# Reading a Nanobody Interface on a Helical Phage Protein

The surface this binder covers is built from helices. Small polar residues line one part of it, aliphatic side chains form greasy patches in another, and acidic and basic residues sit close by. A binder here has to satisfy charge, polarity and shape together. The target is crAss001_48 related protein, from *Pantoea*, and the sequence shown may be one domain of it.

Target sequence: MPNKEIPAHIQRMHEESNELNDKIVKLETFILRNPFFKGLDENKQRLMRQQHDAMQTYSTILSERISLESLA

The binder is a nanobody, a single antibody domain that reaches its target mainly through three loops, CDR1, CDR2 and CDR3.

Starting binder sequence: QVQLQESGGGLVQAGGSLRLSCAASGYTSSILREGWYRQAPGKEREFVAAINFTGNTFYADSVKGRFTISRDNAKNTVYLQMNSLKPEDTAVYYCAAVSRGGGLSEYWGQGTQVTVSS

The predicted pose of the binder on its target:
């Protein structure tokens, strides 16, 4: 068994997941803690929350795909 | 509603180890991320480590290689293993969680003191 080698496609999935989650945390931090967020109009606030929800769903699915590929 | 309860703080000699626990209760299925922050006297609260419900982990540069965050889903508990402790790690450690709902919400524990003696 390869000791630390991860198949290239699984490695790419991990890299994708890391990048996505970094972006999720940045958007989330802005929504939760940046005072400029509450100064945005309601439509912008709603869309940013919806964007966060979509990114989280993507992250969840990607994580499940990584788990499935790692069992094969 | 999410409630968070920290435990595991205490006094330890420099170079020693502690493991903090954060048990979550309430609507825990809505938790997206849990993590640890710390605040030393006279300083601003700073990020230490976090873990997403998908398992991705994040660490402040000052603790990378020394602290490890992990989660036990069966117990709804997140752990912070702190090794090679230094006097500058002395602080109150707070557990925090980000929860999904109709919008995002953040919940905090009451904090647990960690004191590292030289």
């Amino acid at each position: 068994m390869p000791n630390k080698e991860i198949p290239a496609h699984i490695q790419r999935m991990h890299e994708e997941s890391n990048e996505l989650n970094d972006k999720i945390v940045k958007l989330e931090t802005f929504i939760l803690r940046n005072p400029f967020f509450k100064g945005l109009d309601e439509n912008k606030q709603r869309l940013m929350r919806q964007q966060h929800d979509a990114m989280q769903t993507y992250s969840t699915i990607l994580s499940e795909r990584i788990s499935l590929e790692s069992l094969a | 509603q999410v409630q968070l309860q920290e435990s595991g703080g205490g006094l330890v000699q420099a170079g020693g180890s502690l493991r903090l626990s954060c048990a979550a209760s309430g609507y825990t299925s809505s938790i997206l991320r849990e993590g640890w922050y710390r605040q030393a006297p006279g300083k601003e609260r700073e990020f230490v480590a976090a873990i997403n419900f998908t398992g991705n982990t994040f660490y402040a540069d000052s603790v990378k290689g020394r602290f490890t965050i992990s989660r036990d889903n069966a117990k709804n508990t997140v752990y912070l293993q702190m090794n090679s402790l230094k006097p500058e790690d002395t602080a109150v450690y707070y557990c925090a969680a980000v929860s999904r709902g109709g919008g995002l919400s953040e919940y905090w524990g009451q904090g647990t003191q960690v004191t590292v003696s030289s």

Residues are numbered sequentially along each chain, not by an antibody scheme. Both chains have an L32 and an R33, so the text always says which is meant.

No laboratory measurement stands behind what follows: the structures and the binding outcomes are all computed.

In the starting model, binder R33 in CDR1 pairs with target E28. CDR2 lies along target N21, V25, T60 and S63. CDR3 brings V98 and L104 to target E28, L32 and neighboring residues, while binder E106 pairs with target R33. Each trial below changes the best design so far and is compared with it.

## Trial 1: R to K at position 100

Position 100 is in CDR3. The arginine there forms a salt bridge with target D53. Lysine keeps the positive charge but has a differently shaped end group.

The change is predicted to make practically no difference, and the starting design is kept. In the model, K100 has no lasting contact with the target. Since losing the salt bridge costs so little, that pairing probably contributes little to predicted binding.

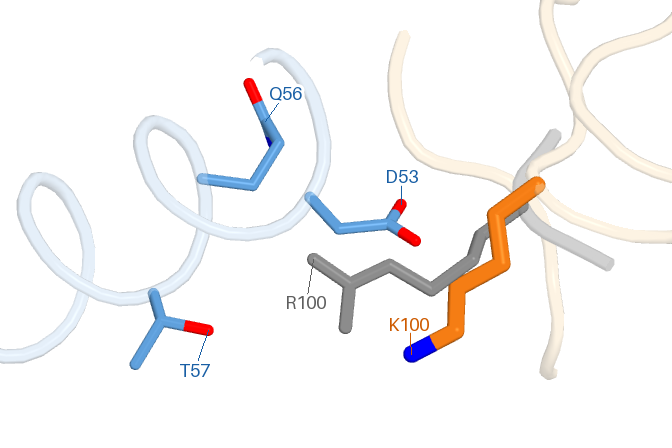
Trial 1, R to K at position 100, near target D53, Q56 and T57, with the old side chain in gray, the new one in orange and the target's residues in blue. Each close-up shows one of several predicted models, with close polar atoms joined by dashes; only those that persist from model to model count as bonds in the text.

## Trial 2: T to G at position 54

T54 is in CDR2, where its side chain rests against target S63. Glycine removes that side chain altogether.

Predicted binding stays about level, and the starting design is kept again. G54 has only a marginal contact with target S63. The likely reading is that the small threonine contact was worth little.

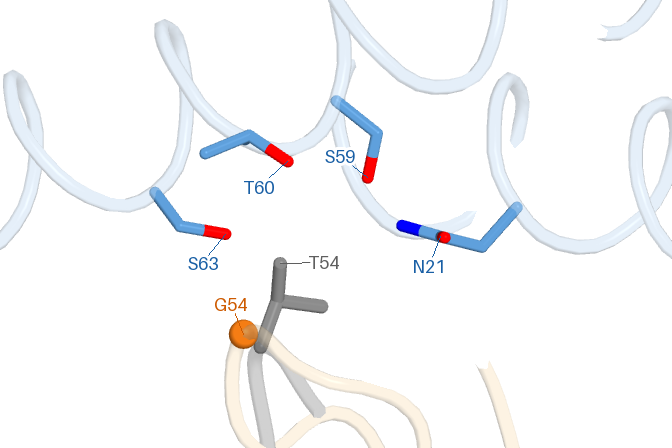
Trial 2, T to G at position 54, near target N21, S59, T60 and S63.

## Trial 3: L to E at position 32, F to L at 53, N to A at 56, F to I at 58

This trial makes four changes at once. In CDR1, L32 sits against target Q56. In CDR2, F53 covers target T60, N56 hydrogen-bonds to target N21, and F58 lies against target N21 and V25.

The combination is predicted to bind worse, so none of it is carried forward. The model gives no reliable placement for the altered interface, so the new contacts cannot be read. Alanine cannot replace the hydrogen bond made by the N56 side chain, which may contribute, but the trial cannot separate the four changes.

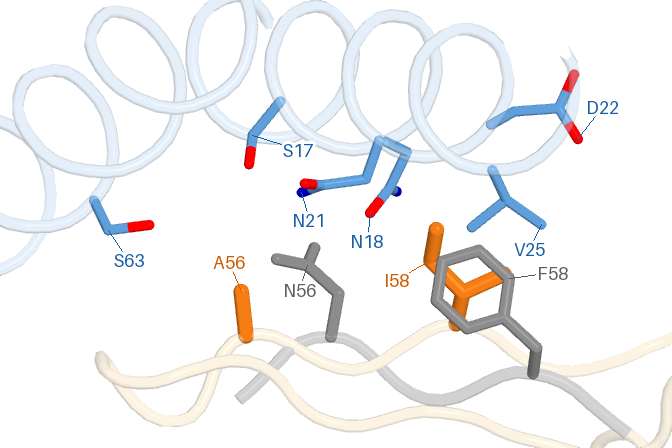
Trial 3, showing F to I at position 58 and N to A at position 56, near target S17, N18, N21, D22, V25 and S63.

## Trial 4: N to D at position 52

N52 is in CDR2 and hydrogen-bonds to target N21. Aspartate is almost the same size but carries a negative charge.

This change comes out ahead in the prediction, and D52 is carried forward. Its contacts do not explain why: the hydrogen bond is gone, and D52 only grazes target N21. The added charge may matter in a way that a contact list does not show.

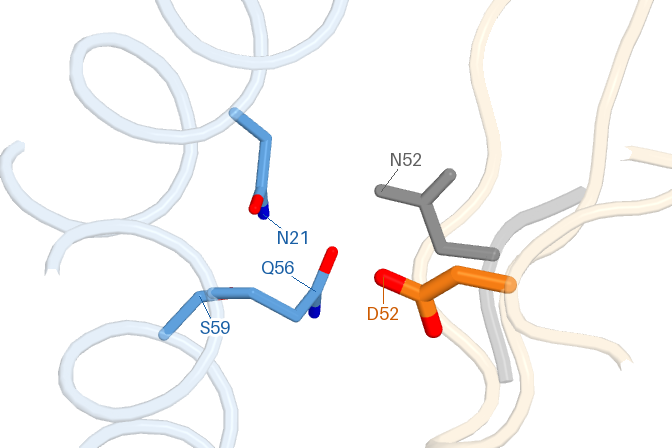
Trial 4, N to D at position 52, near target N21, Q56 and S59.

## Trial 5: E to V at position 106

E106 is in CDR3. It lies against target L32 and forms a salt bridge with target R33. Valine is shorter, greasy and uncharged.

The change is predicted to bind far more weakly, and E106 stays. No trustworthy pose comes with the variant. Valine cannot pair with the positive charge of target R33, and that loss is the likeliest reason.

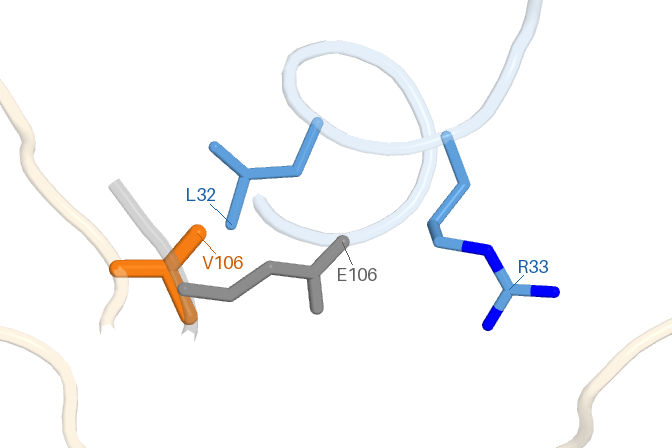
Trial 5, E to V at position 106, near target L32 and R33.

## Trial 6: R to F at position 33, R to N at 100, L to Y at 104, E to K at 106

These four changes span CDR1 and CDR3. Binder R33 forms a salt bridge with target E28, hydrogen-bonds to target Q56 and covers target V25. R100 pairs with target D53. L104 nestles among target I31, L32 and H52, and E106 pairs with target R33.

Together they are predicted to impair binding severely, and all four are dropped. The predicted pose is too uncertain to show what replaces the old contacts. Lysine at 106 would bring a positive charge toward the positive target R33, which probably hurts, though the other three changes may share the blame.

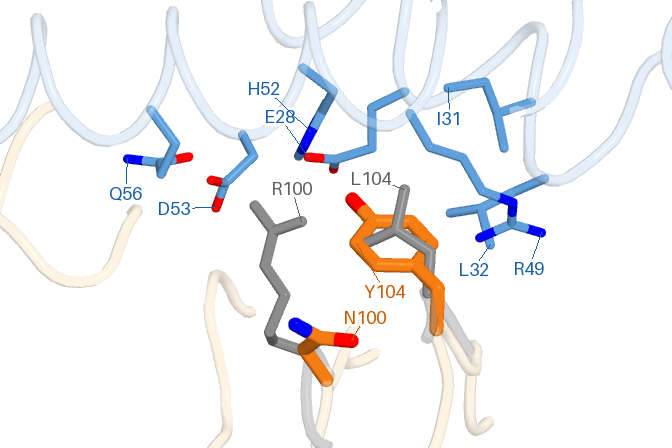
Trial 6, showing L to Y at position 104 and R to N at position 100, laid onto the earlier design's pose, near target E28, I31, L32, R49, H52, D53 and Q56.

## Trial 7: R to K at position 33

This trial tests binder R33 alone. The arginine holds target E28 by a salt bridge, hydrogen-bonds to target Q56 and lies against target V25. Lysine keeps the charge.

The prediction puts the lysine variant behind, so R33 stays. K33 keeps the salt bridge with target E28 but loses the other two contacts. Charge alone therefore seems not to be enough here; arginine's larger, flatter end group can do more at once.

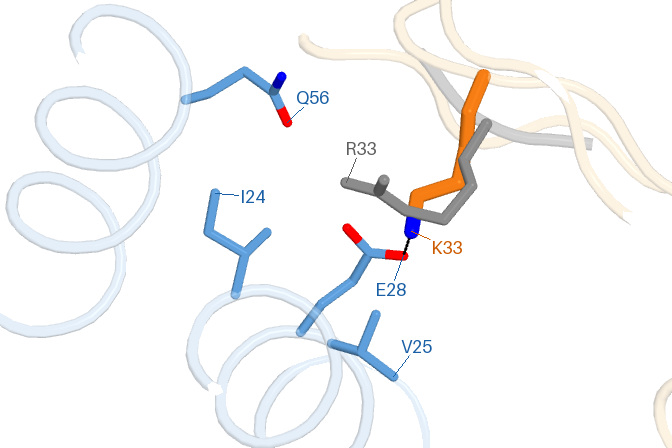
Trial 7, R to K at position 33, near target I24, V25, E28 and Q56.

## Trial 8: D to E at position 52, F to Y at 53, F to W at 58, R to T at 100

Three of these changes are in CDR2 and one is in CDR3. D52 only grazes target N21, F53 covers target Q56 and T60, F58 rests on target N21, and R100 pairs with target D53.

The set is predicted to bind far worse, and nothing from it is kept. The model does not settle on a dependable arrangement. The longer E52 and the bulkier W58 may crowd CDR2, but the trial cannot say which change does the damage.

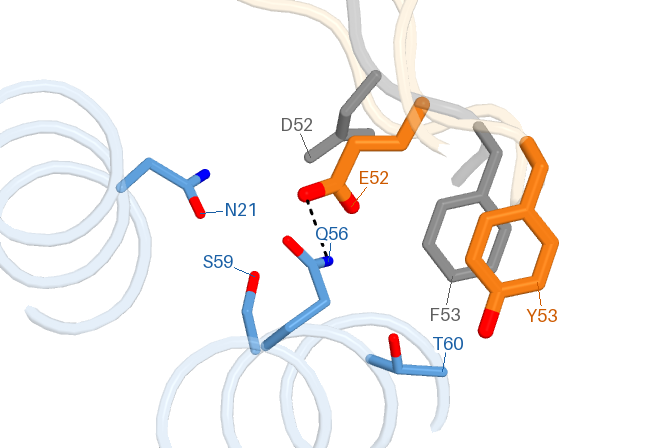
Trial 8, showing F to Y at position 53 and D to E at position 52, near target N21, Q56, S59 and T60.

## Trial 9: F to Q at position 58, V to L at 98, R to L at 100, S to Y at 105

F58 in CDR2 rests on target N21. In CDR3, V98 lies against target E28 and L32, R100 pairs with target D53, and S105 makes a slight contact with target L32.

Predicted binding falls sharply, and the best design so far is unchanged. Again there is no pose firm enough to interpret. Three neighboring CDR3 side chains become larger or greasier, which may disturb how the loop fits, but the effects cannot be told apart.

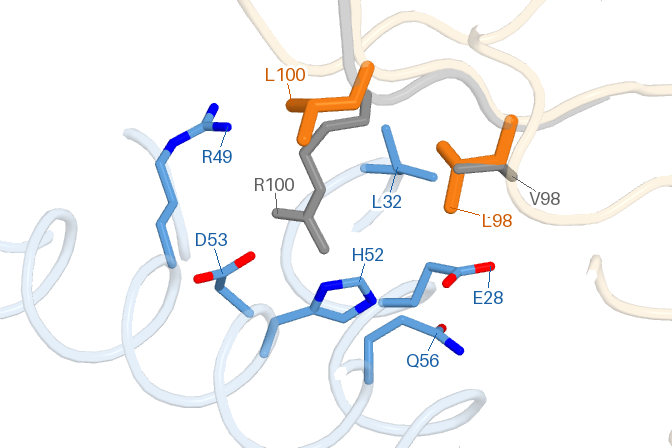
Trial 9, showing R to L at position 100 and V to L at position 98, laid onto the earlier design's pose, near target E28, L32, R49, H52, D53 and Q56.

## Trial 10: F to V at position 58

Here position 58 changes alone. Phenylalanine, a large aromatic residue, touches target N21. Valine is also greasy but much smaller.

The change is predicted to bind far more tightly, and V58 is carried forward. It touches target N21, D22 and V25. Elsewhere, binder R33 now also lies against target E28, framework residue F47 reaches target V25, and D52 hydrogen-bonds to target Q56. A plausible reason is that the smaller side chain lets the two surfaces settle closer together.

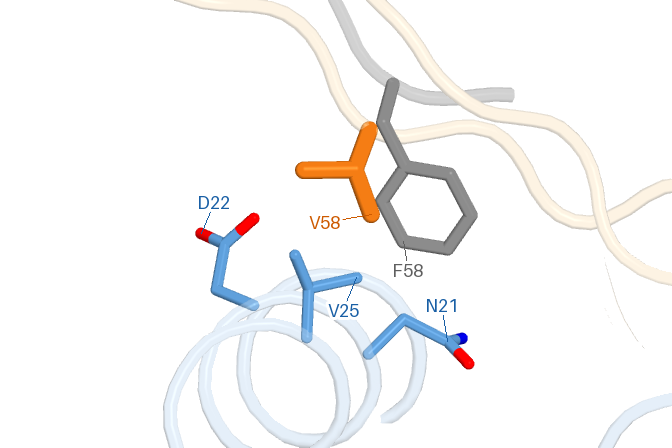
Trial 10, F to V at position 58, near target N21, D22 and V25.

## Trial 11: T to D at position 54

T54 now rests against target T60. Aspartate brings a negative charge and a strong hydrogen-bonding group.

Predicted binding is about the same, so threonine remains. D54 still touches target T60 and adds a hydrogen bond to it, and N56 gains one to target S17. In exchange, binder R33 loses its contact with target V25, and F53 loses its contact with target Q56. These gains and losses may roughly cancel.

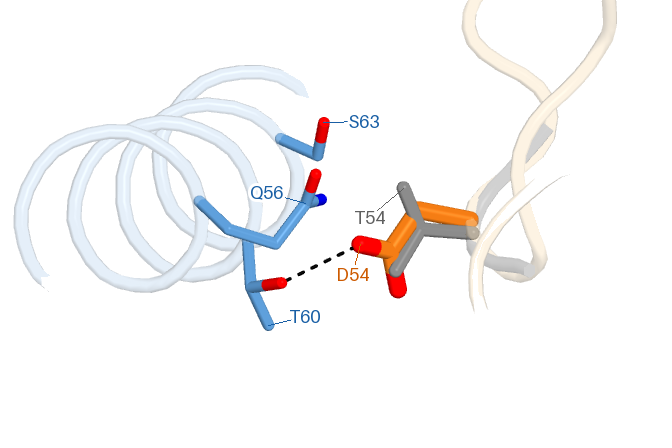
Trial 11, T to D at position 54, near target Q56, T60 and S63.

## Trial 12: E to M at position 34, F to N at 53, T to D at 54, E to D at 106

E34 in CDR1 has no lasting contact with the target. In CDR2, F53 lies against target Q56 and T54 against target T60. In CDR3, E106 touches target L32 and R33 and forms a salt bridge with the latter.

The combination is predicted to improve binding, and all four changes are carried forward. M34 still has no lasting contact, and neither does N53. D54 touches and hydrogen-bonds to target T60, while D106 keeps the salt bridge with target R33 and the contact with target L32. Aspartate retains the acid that this spot seems to need. The source of the gain is unresolved, although T to D at position 54 made little difference by itself in the previous trial.

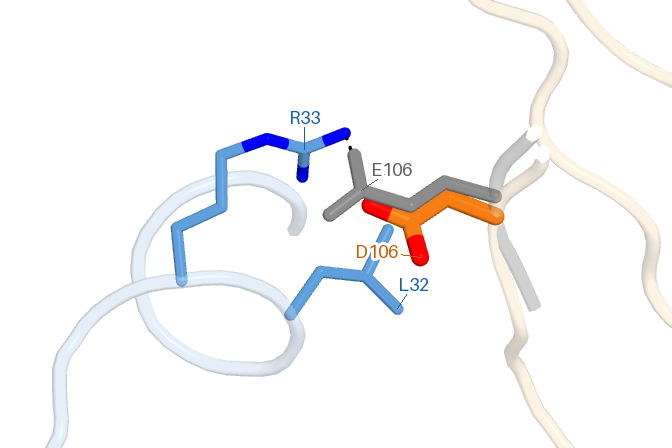
Trial 12, showing E to D at position 106, near target L32 and R33.

## Trial 13: R to L at position 33

Binder R33 touches target E28, forms a salt bridge with it and hydrogen-bonds to target Q56. Leucine offers a greasy side chain with no charge.

The leucine variant is predicted to bind far worse, and R33 is retained. No pose can be read with confidence. Leucine can make neither the salt bridge nor the hydrogen bond, which likely explains why it falls further than lysine did.

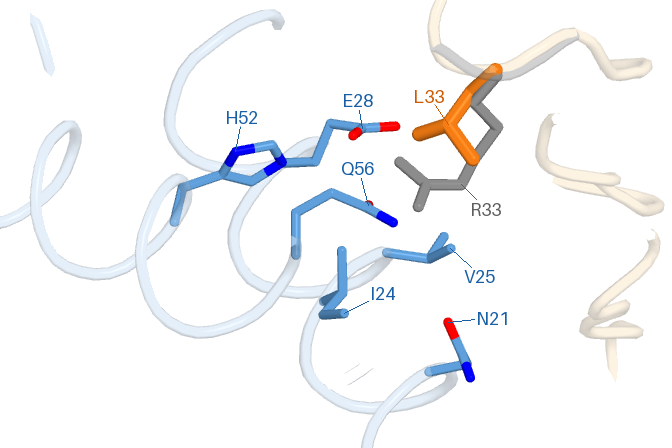
Trial 13, R to L at position 33, laid onto the earlier design's pose, near target N21, I24, V25, E28, H52 and Q56.

## Trial 14: N to H at position 56

N56 in CDR2 now hydrogen-bonds to target S17, S59 and S63 and lies against target N21. Histidine is also polar, but it is larger and carries a ring.

The change is predicted to bind more weakly, so N56 stays. H56 keeps the hydrogen bonds to target S17 and S59 and the contact with N21, and it also touches S59, but the bond to S63 is missing. R100 regains its salt bridge with target D53, which evidently does not make up the difference. The bulkier ring probably fits less well among these small serines.

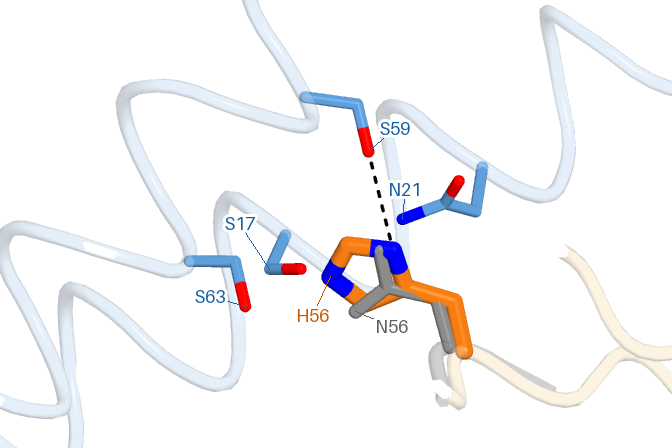
Trial 14, N to H at position 56, near target S17, N21, S59 and S63.

## Trial 15: N to T at position 56

The same asparagine, with the same contacts, is replaced by threonine, which is smaller and has a single hydroxyl group.

This variant is predicted to bind far worse, and N56 stays once more. T56 still touches target N21 but makes none of the three serine hydrogen bonds. D52 also loses its hydrogen bond to target Q56. Binder L32 gains a contact with target Q56, and R100 one with D53, including a salt bridge, yet neither rescues the design. Losing the polar network is the likely cause.

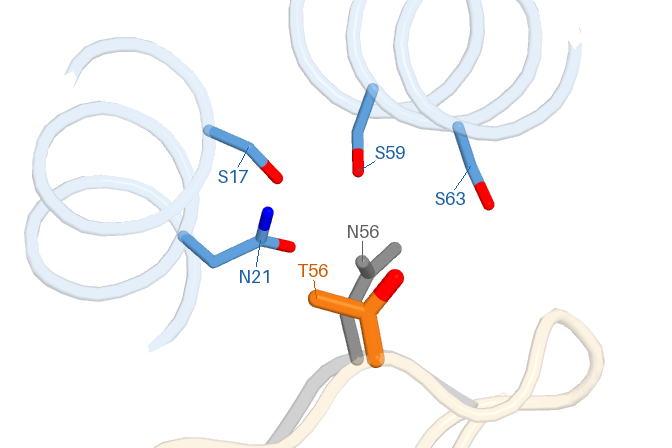
Trial 15, N to T at position 56, near target S17, N21, S59 and S63.

## Trial 16: R to K at position 100

The change from the first trial returns in a different setting. R100 now has no lasting contact with the target.

The prediction shows no real difference, and arginine is kept. K100 does form a salt bridge with target D53, but the gain does not register. This pairing, probably at the edge of the interface, again seems to count for little.

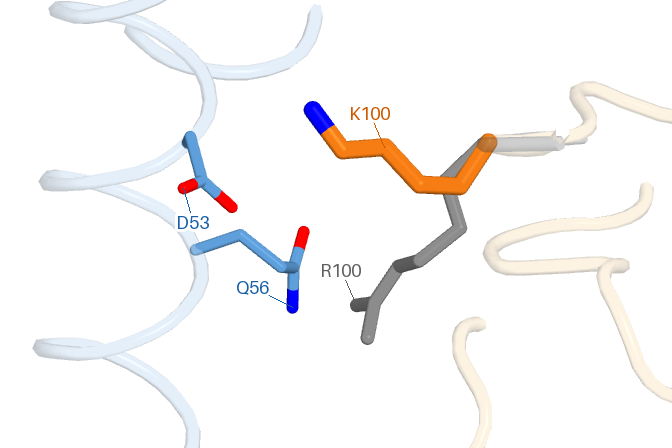
Trial 16, R to K at position 100, near target D53 and Q56.

## The final design

The best design overall is the one reached in trial 12. It differs from the start by D52, V58, M34, N53, D54 and D106, and it is predicted to bind far better than the starting design.

Final binder sequence: QVQLQESGGGLVQAGGSLRLSCAASGYTSSILRMGWYRQAPGKEREFVAAIDNDGNTVYADSVKGRFTISRDNAKNTVYLQMNSLKPEDTAVYYCAAVSRGGGLSDYWGQGTQVTVSS

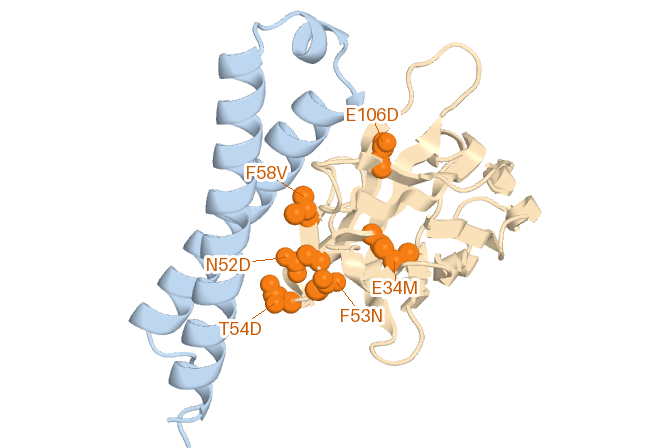
The whole final complex, with the target in pale blue, the binder in pale orange and the side chains that differ from the start as orange spheres.

## What this target wants from a binder

The predictions favor arginine at position 33, where it can meet the acid of target E28 and the polar target Q56 together. Lysine is a partial substitute and leucine a poor one.

Position 106 needs an acid facing target R33. Glutamate serves, aspartate appears in the best design, and uncharged valine is strongly disfavored.

Position 56 wants asparagine, which can hydrogen-bond to the cluster of target serines. Histidine keeps part of that network and threonine loses it, and their predicted penalties follow the same order.

Position 58 favors a compact, greasy side chain beside target N21, D22 and V25. Valine gives the clearest single gain. Isoleucine, tryptophan and glutamine appear only in losing combinations, so their own effects remain unknown.

At position 52, aspartate is favored over asparagine for reasons the contacts leave open. V98 and L104 supply greasy contact around target L32, but their replacements were tried only in groups, so keeping them is a cautious choice.

Positions 54 and 100 look forgiving: glycine or aspartate at 54, and lysine at 100, change little. Position 53 can apparently give up its aromatic ring, at least alongside the other changes of trial 12.

Above all, avoid removing the charges that face target E28 and R33, and do not assume that an extra contact means tighter predicted binding.